# Mutations in a minibinder directed at a phage tail assembly protein

The surface covered by the binder lay on a phage tail assembly protein from Enterobacterales. It was largely helical, with acidic side chains on one flank, arginines and lysines on the other, and hydrophobic residues between them. The binder was a helical minibinder of 79 residues. Every structure and binding outcome described here came from computational prediction, not from measurement.

Target sequence: MMTETMKASGTLALGVEYNGEMHRDYVLRLPTVGDEIDASDADVPDSGFGVALMAACLEKLGTIPKENLTYDLLRGLLSEDYEQLRVARDELKKKLKPESGAGGTSDTPASGSGDTATATKTSGR

Starting binder sequence: SNYYLEQLRRRVRPILEEARGLPPSQGEEAQRLYREALRIIAEARADPEIRENTSEDYDENAALLARIIRKALKKAAAQ

Predicted structure:
């Protein structure tokens, strides 16, 4: 099924507590335009936009009902667990791109080794 | 974090600074400027060279910038 090949799954190191249990097993997909619109309209601070968008990308986290996979829930993740979700989503996106995901130094001009000075490490925004 | 995101911010920032500096009596002009900034962001996100050379992190940050501008547009429209 096309939707299964466009999903990433895994297990978080700690996960998040819901109803007295730790939930770690996730399935996520790429965001849609609708997800971005909904996250843009969400009552969250600007710094929380990315977390709201990730909440929309989660199809499963343990046995938590999907309607409860929310910004507020994901705020409880360890930073390391959240980064695992971001990495998984980025890797899923690379599968859409022919030949670009394996070797790219993204955001580089054609110039040689000097391009590493542009930091691609903007996690946390 | 990266060359393309910084270039996008450099294109958009002067427009936002101009819009923010307008008095409330010029709310329609402020709205026009905010819409222009949004069009620039949409064009950048659709650009094949940028898409080929960036990650989901770029898209998320560009969407965040658009969110910030839409909030400013909404405020300008309410004046």
């Amino acid at each position: 099924m096309m939707t299964e090949t466009m999903k990433a799954s895994g297990t978080l190191a700690l996960g998040v507590e819901y109803n007295g249990e730790m939930h770690r097993d996730y399935v996520l997909r790429l965001p849609t335009v609708g997800d971005e619109i909904d996250a843009s309209d969400a009552d969250v601070p600007d710094s929380g936009f990315g977390v709201a968008l990730m909440a929309a990308c989660l199809e499963k986290l343990g046995t938590i009902p999907k309607e409860n996979l929310t910004y507020d829930l994901l705020r409880g993740l360890l930073s390391e667990d959240y980064e695992q979700l971001r990495v998984a989503r980025d890797e899923l996106k690379k599968k859409l791109k022919p030949e670009s995901g394996a070797g790219g130094t993204s955001d580089t001009p054609a110039s040689g080794s000097g391009d590493t000075a542009t930091a691609t490490k903007t996690s946390g925004r | 974090s990266n060359y393309y995101l910084e270039q996008l911010r450099r294109r958009v920032r002067p427009i936002l600074e101009e819009a923010r500096g307008l008095p409330p009596s010029q709310g329609e002009e402020a709205q026009r400027l905010y819409r222009e900034a949004l069009r620039i962001i949409a064009e950048a996100r659709a650009d094949p060279e940028i898409r080929e050379n960036t990650s989901e992190d770029y898209d998320e940050n560009a969407a965040l910038l658009a969110r910030i501008i839409r909030k400013a547009l909404k405020k300008a429209a309410a004046q």

In the starting model, the binder's fourth helix supplied most of the interface. Each mutant was made from the best design so far, called the incumbent, and compared with it. All mutations were in the binder.

## Arg70→Phe

Arg70, in the fourth helix, only grazed the target's Ser40. With phenylalanine there, the design was predicted to bind far worse, and the mutation was discarded. No reliable binding orientation emerged, an effect that so marginal a contact did not explain.

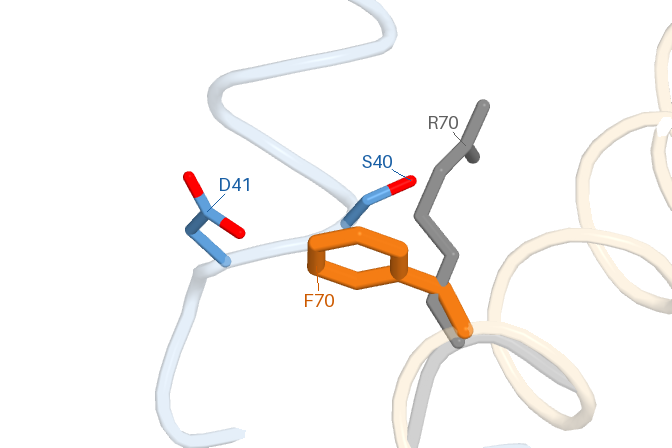
Arg70→Phe overlaid on the earlier pose, with the old side chain in gray, the new one in orange, and target Ser40 and Asp41 in blue. Each close-up shows one of several predicted models, with close polar atoms joined by dashes; a bond that most other predictions lack is treated as absent in the text.

## Arg45→Ile and Arg67→Val

Arg45, in the second helix, formed a salt bridge with target Glu36. Arg67, in the fourth, paired with target Asp46, lay against Ser40 and Phe49, and hydrogen-bonded to the backbone of Ser40, Ala42 and Val44. Replacing them with isoleucine and valine was predicted to diminish binding severely, so the incumbent stayed. The mutant could not be placed with confidence. Lost polar contacts were the likely cause, although the two mutations' effects could not be separated.

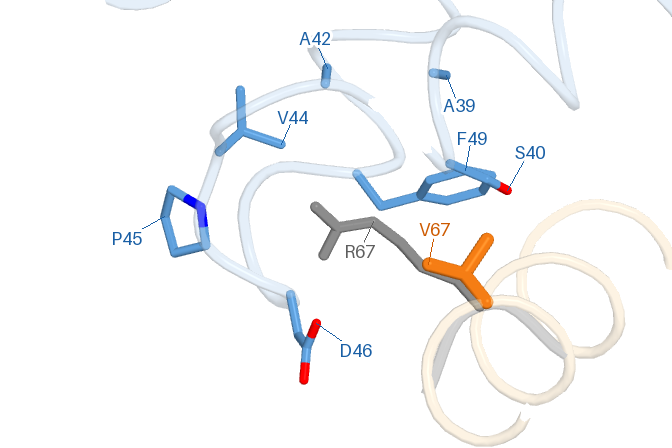
Arg67→Val overlaid on the earlier pose, near target Ser40, Ala42, Val44, Asp46 and Phe49.

## Asn2→Tyr

Asn2, in the first helix, had no lasting contact with the target. The tyrosine mutant was predicted to bind much worse and was dropped. Its position on the target was uncertain, and the contacts offered no explanation.

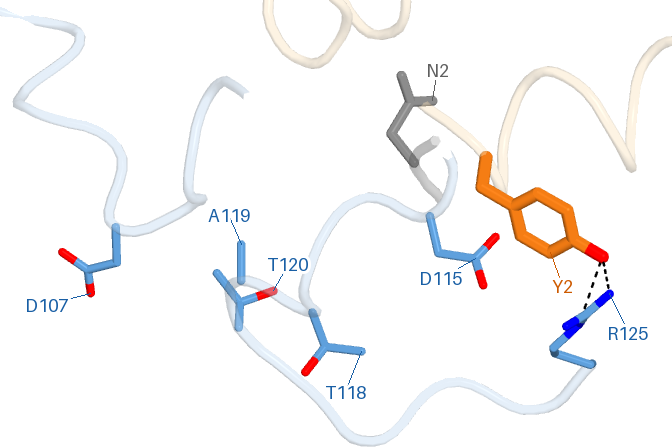
Asn2→Tyr with target residues including Asp107, Asp115 and Arg125.

## Arg67→Ile

Isoleucine replaced the arginine that linked target Asp46 and Phe49 to the nearby backbone, this time as a single mutation. The change was predicted to diminish binding sharply and was not kept. No dependable complex was obtained, probably because a short, branched hydrocarbon could supply neither the salt bridge nor the hydrogen bonds.

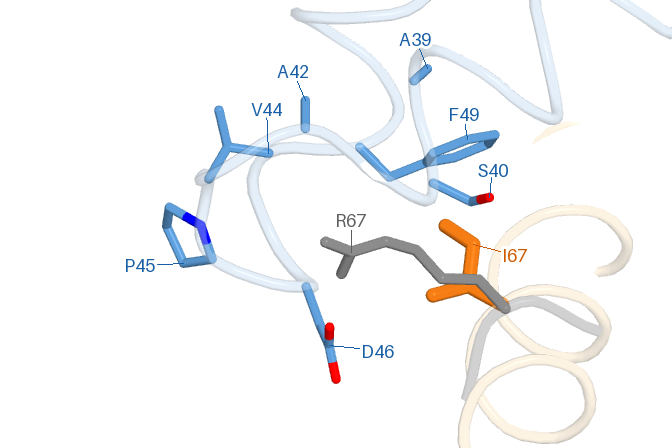
Arg67→Ile beside target Ser40, Ala42, Val44, Asp46 and Phe49.

## Glu56→Phe

Glu56, at the start of the fourth helix, rested against target Pro31 and Arg89, with a salt bridge to Lys93 and a backbone hydrogen bond to Asp90. It also lay near the like charge of target Glu36. The phenylalanine mutant was predicted to bind far better and became the incumbent.

The binder shifted, and the ring settled against target Pro31, Leu53 and Arg89 while the bond to Asp90 persisted. Binder Thr54 and Ser55 gained backbone hydrogen bonds to target Lys93. Better nonpolar packing and relief of charge repulsion plausibly outweighed the lost salt bridge.

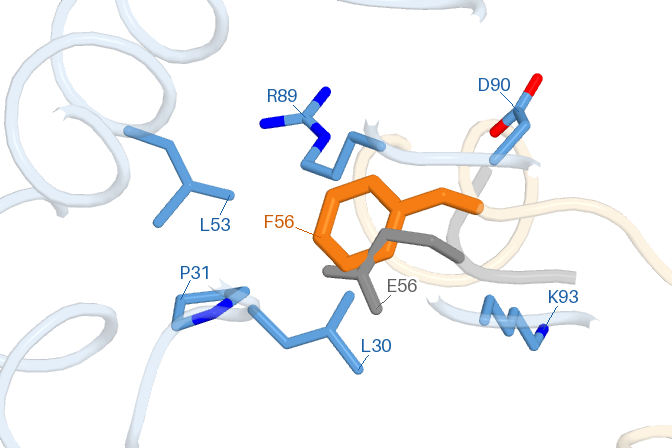
Glu56→Phe among target Leu30, Pro31, Leu53, Arg89, Asp90 and Lys93.

## Ser1→Lys and Arg45→Tyr

Lysine replaced the terminal Ser1, which had no consistent partner, and tyrosine replaced Arg45, the partner of target Glu36. Together they were predicted to diminish binding greatly, and neither was retained. The binder found no convincing placement. Loss of the salt bridge was a reasonable explanation, but an effect of the terminal mutation could not be excluded.

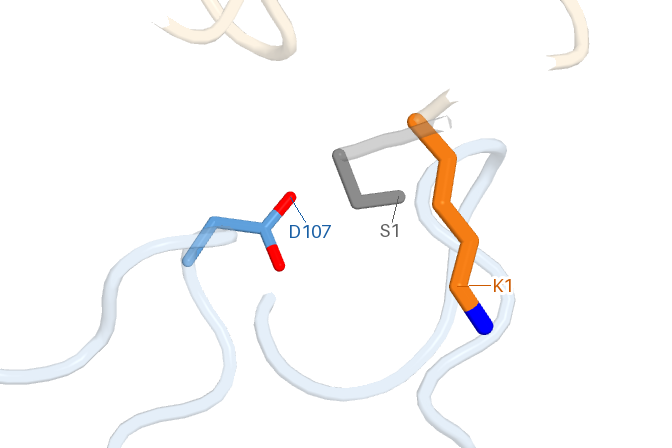
Ser1→Lys shown with target Asp107.

## Arg51→Trp and Glu52→Gln

In the third helix, Arg51 only brushed target Lys93 and Lys97, while Glu52 made a backbone hydrogen bond to Lys97. With tryptophan and glutamine in their places, the design was predicted to bind better, and both joined Phe56 in the incumbent.

Trp51 lay against target Lys93, Leu96 and Lys97 and made a backbone hydrogen bond to Lys93. Gln52 kept the bond to Lys97 and reached target Pro98. The broad indole ring probably suited the leucine and the hydrocarbon stems of the lysines, although this mutant alone could not apportion the gain.

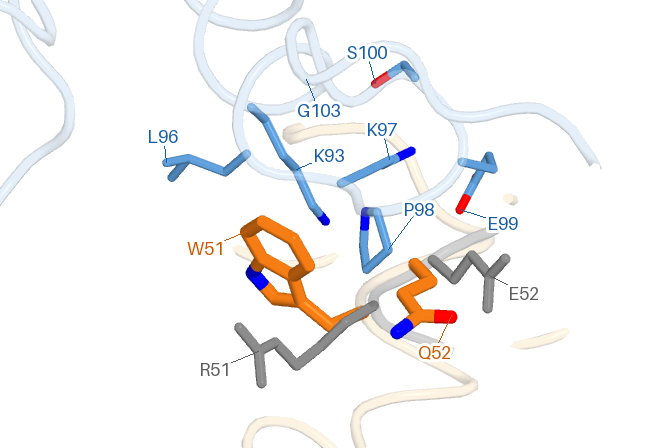
Arg51→Trp and Glu52→Gln with target Lys93, Leu96, Lys97 and Pro98.

## Trp51→Glu

Glutamate replaced the tryptophan spanning target Lys93, Leu96 and Lys97. This mutant was predicted to bind worse, so Trp51 remained. The binder moved, Glu51 hardly met the lysines, and binder Gln52 left target Pro98. Nonpolar surface appeared more useful here than a complementary charge.

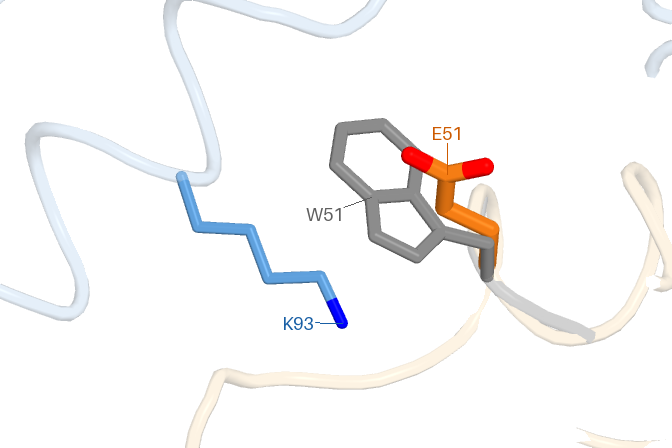
Trp51→Glu near target Lys93, with the old binder overlaid on the new pose.

## Thr54→Glu

Thr54, in the loop before the fourth helix, made backbone hydrogen bonds to target Lys93 and Lys97, and its side chain also bonded to Lys93. Glutamate was predicted to diminish binding and was rejected. The backbone bonds survived, but the side-chain bond disappeared, as did the contact between binder Gln52 and target Pro98. A salt bridge gained between binder Glu60 and target Arg86 did not compensate, suggesting that the compact hydroxyl side chain fitted this loop better.

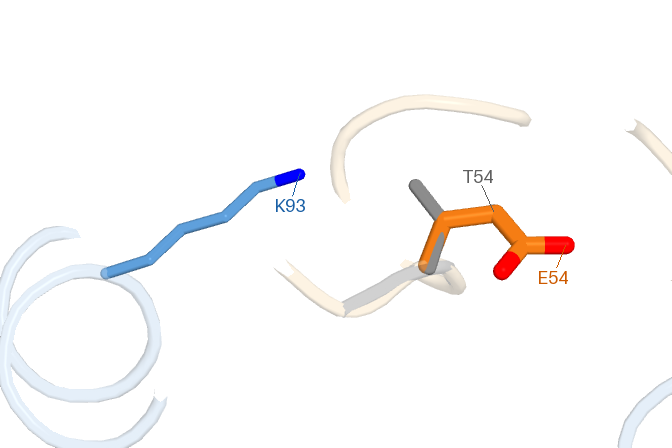
Thr54→Glu near target Lys93, with the old binder overlaid on the new pose.

## Trp51→Lys and Gln52→Leu

Trp51 and Gln52 together covered target Lys93, Leu96, Lys97 and Pro98. Carrying lysine and leucine instead, the design was predicted to bind worse and was set aside. In the shifted complex, Lys51 merely skimmed the target's lysines, Leu52 leaned on Lys97 and kept its backbone bond, and binder Ile68 lost target Asp46. Removal of the indole was the likelier cause, given the Trp51→Glu result, though leucine may have contributed.

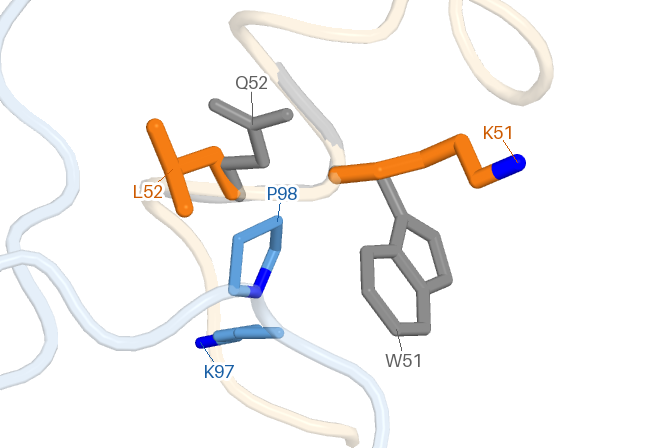
Trp51→Lys and Gln52→Leu near target Lys97 and Pro98, with the old binder overlaid on the new pose.

## Arg67→Tyr

Tyrosine took the place of the arginine that engaged target Asp46, Phe49 and the backbone around Ala42. It was predicted to diminish binding markedly, and the incumbent stood. Tyr67 still touched target Ser40 and Phe49 and hydrogen-bonded to Asp46, but the salt bridge and backbone bonds were gone. The binder also shifted, costing its Trp51 and Gln52 some contacts. An aromatic ring apparently reproduced arginine's packing without replacing its polar network.

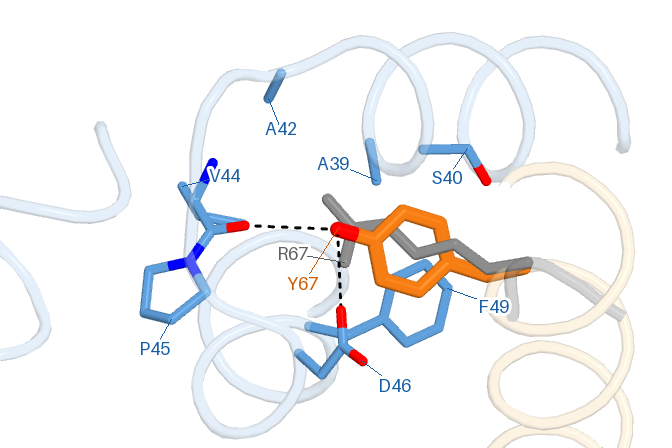
Arg67→Tyr with target Ser40, Ala42, Val44, Asp46 and Phe49.

## Gln52→Tyr

Gln52 touched target Pro98 and made a backbone hydrogen bond to Lys97. The tyrosine mutant was predicted to bind about as well as the incumbent, which was retained. Tyr52 lay against both target residues but lacked the hydrogen bond, and binder Trp51 and Thr54 lost their contacts with Lys97. The added packing may have roughly offset these losses.

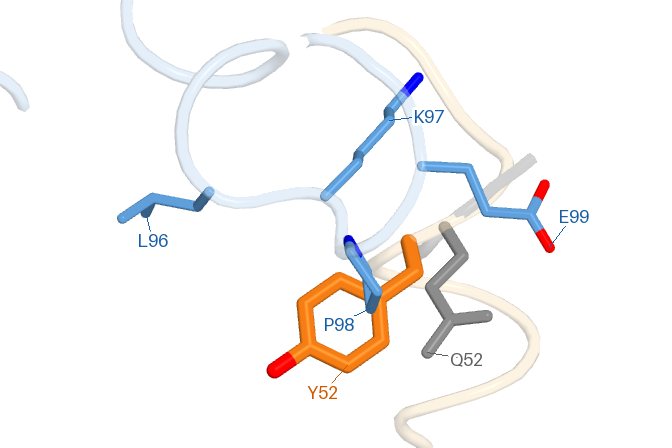
Gln52→Tyr beside target Leu96, Lys97, Pro98 and Glu99.

## Arg67→Asn

Asparagine, polar but neutral, replaced the arginine bonded to target Asp46 and the neighbouring backbone. The resulting design was predicted to bind far worse and was abandoned. No well-defined complex emerged. Although an amide can donate hydrogen bonds, it presumably lacked the reach and charge needed here.

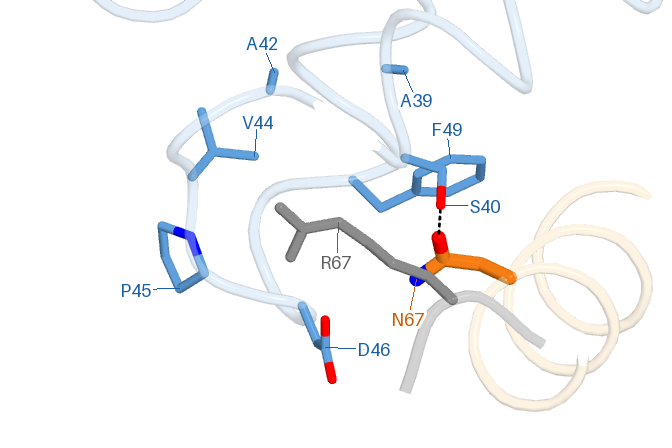
Arg67→Asn near target Ser40, Ala42, Val44, Asp46 and Phe49.

## Asp59→Glu and Glu60→Arg

In the fourth helix, Asp59 formed a salt bridge with target Lys93, while Glu60 paired with target Arg89 and sat against Gly50. Lengthening the first to glutamate and reversing the second's charge with arginine was predicted to diminish binding drastically. Neither mutation was carried forward, and the binder's placement was unresolved. Repulsion between binder Arg60 and target Arg89 was plausible, but neither mutation was tested alone.

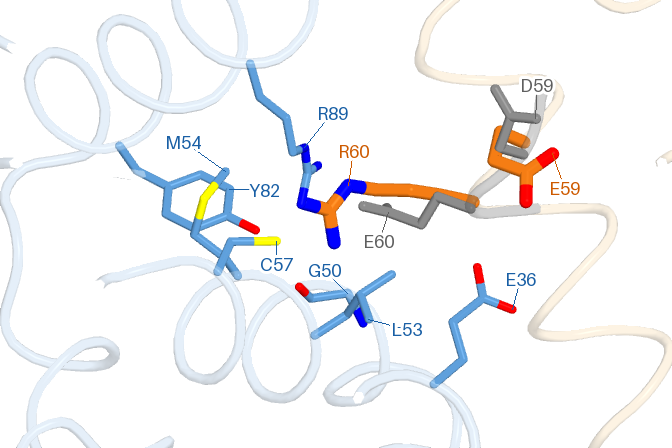
Asp59→Glu and Glu60→Arg overlaid on the earlier pose, with target residues including Glu36, Gly50, Leu53 and Arg89.

## Gln52→Glu and Ala63→Leu

Gln52, next to target Lys97 and Pro98, reverted to glutamate, while Ala63, facing target Phe49 from the fourth helix, became leucine. Predicted binding was essentially unchanged, so the incumbent remained.

Glu52 rested on target Lys97 with its backbone bond intact, and Leu63 touched target Glu36 as well as Phe49. As the binder shifted, its Phe56 gained contact with target Lys93, while its Trp51, Thr54 and Ile68 gave up contacts. Either both mutations were tolerated or their effects cancelled.

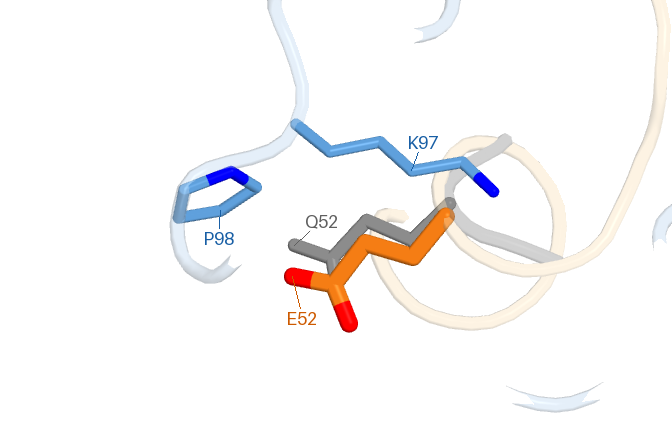
Gln52→Glu near target Lys97 and Pro98, with the old binder overlaid on the new pose.

## Asp59→Trp

Tryptophan replaced the aspartate paired with target Lys93. This mutant was predicted to bind much worse and was not adopted. Trp59 made only glancing contact with target Glu36, and the binder moved, losing Trp51's packing against target Lys97 and some of Thr54's hydrogen bonds. The small acid had probably helped to hold this region in register, although the added bulk could also have displaced it.

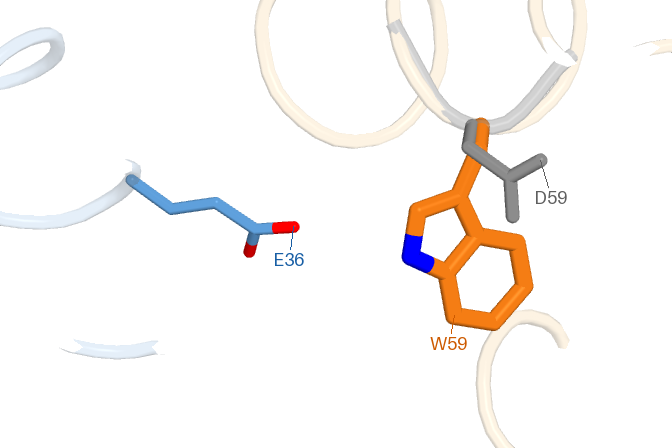
Asp59→Trp near target Glu36, with the old binder overlaid on the new pose.

## Arg67→Lys

Lysine preserved the positive charge of Arg67, the partner of target Asp46 and of the backbone at Ser40, Ala42 and Val44. The exchange was predicted to diminish binding steeply, and arginine was kept. No trustworthy arrangement was found. Charge alone thus seemed insufficient: arginine's flat guanidinium group can spread hydrogen bonds over a wider span than lysine's amino group.

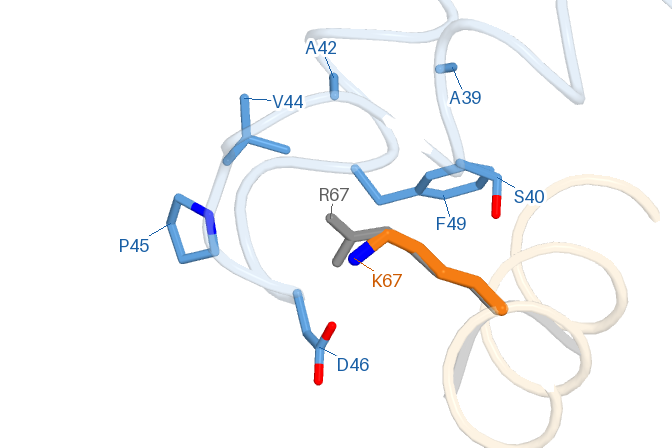
Arg67→Lys overlaid on the earlier pose, beside target Ser40, Ala42, Val44, Asp46 and Phe49.

## Arg45→Phe

Arg45, which formed a salt bridge with target Glu36, was changed on its own to phenylalanine. The design was predicted to bind far worse, leaving the incumbent in place. It could not be positioned reliably, like the double mutants that had removed this arginine, which supported an important role for the salt bridge.

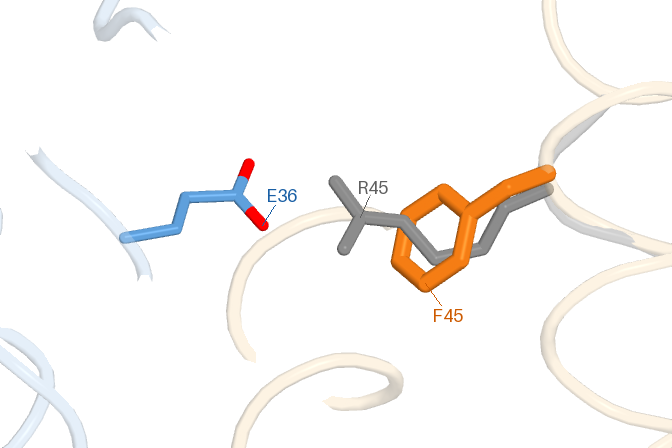
Arg45→Phe overlaid on the earlier pose, near target Glu36.

## The resulting design and the target's preferences

The best design carried Arg51→Trp, Glu52→Gln and Glu56→Phe. It was predicted to bind far better than the starting binder, and its interface was modelled with confidence.

Final binder sequence: SNYYLEQLRRRVRPILEEARGLPPSQGEEAQRLYREALRIIAEARADPEIWQNTSFDYDENAALLARIIRKALKKAAAQ

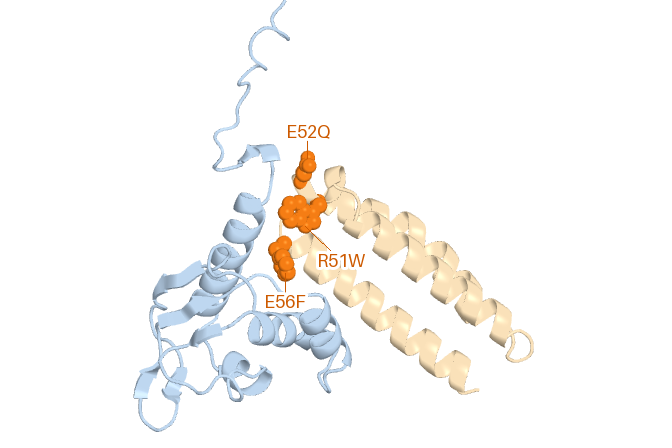
The whole final complex, with the target in pale blue, the binder in pale orange, and the side chains that differ from the start as orange spheres.

The predictions favored aromatic side chains where the target offered nonpolar surface. Binder Phe56, the clearest single gain, finally lay against target Leu30, Pro31, Leu53 and Arg89. Binder Trp51 covered target Lys93, Leu96 and Lys97, where charged side chains found little purchase. Binder position 52 was more permissive, and leucine at 63 was tolerated in the one combination tried.

Around this packing, the predictions favored specific polar residues on the binder: Arg67 for target Asp46 and the adjacent backbone, Arg45 for target Glu36, and Thr54 and Asp59 for target Lys93. Binder Glu60 opposite target Arg89 also appeared worth keeping, on less direct evidence.

The mutations to avoid were those that removed these polar partners, even the conservative exchange of Arg67 for lysine. Nor were rings useful everywhere: those tried at binder positions 2, 45, 59, 67 and 70 were all predicted to diminish binding greatly. The favored binder combined aromatic residues at 51 and 56 with arginines facing the target's acidic flank and acids facing its basic one.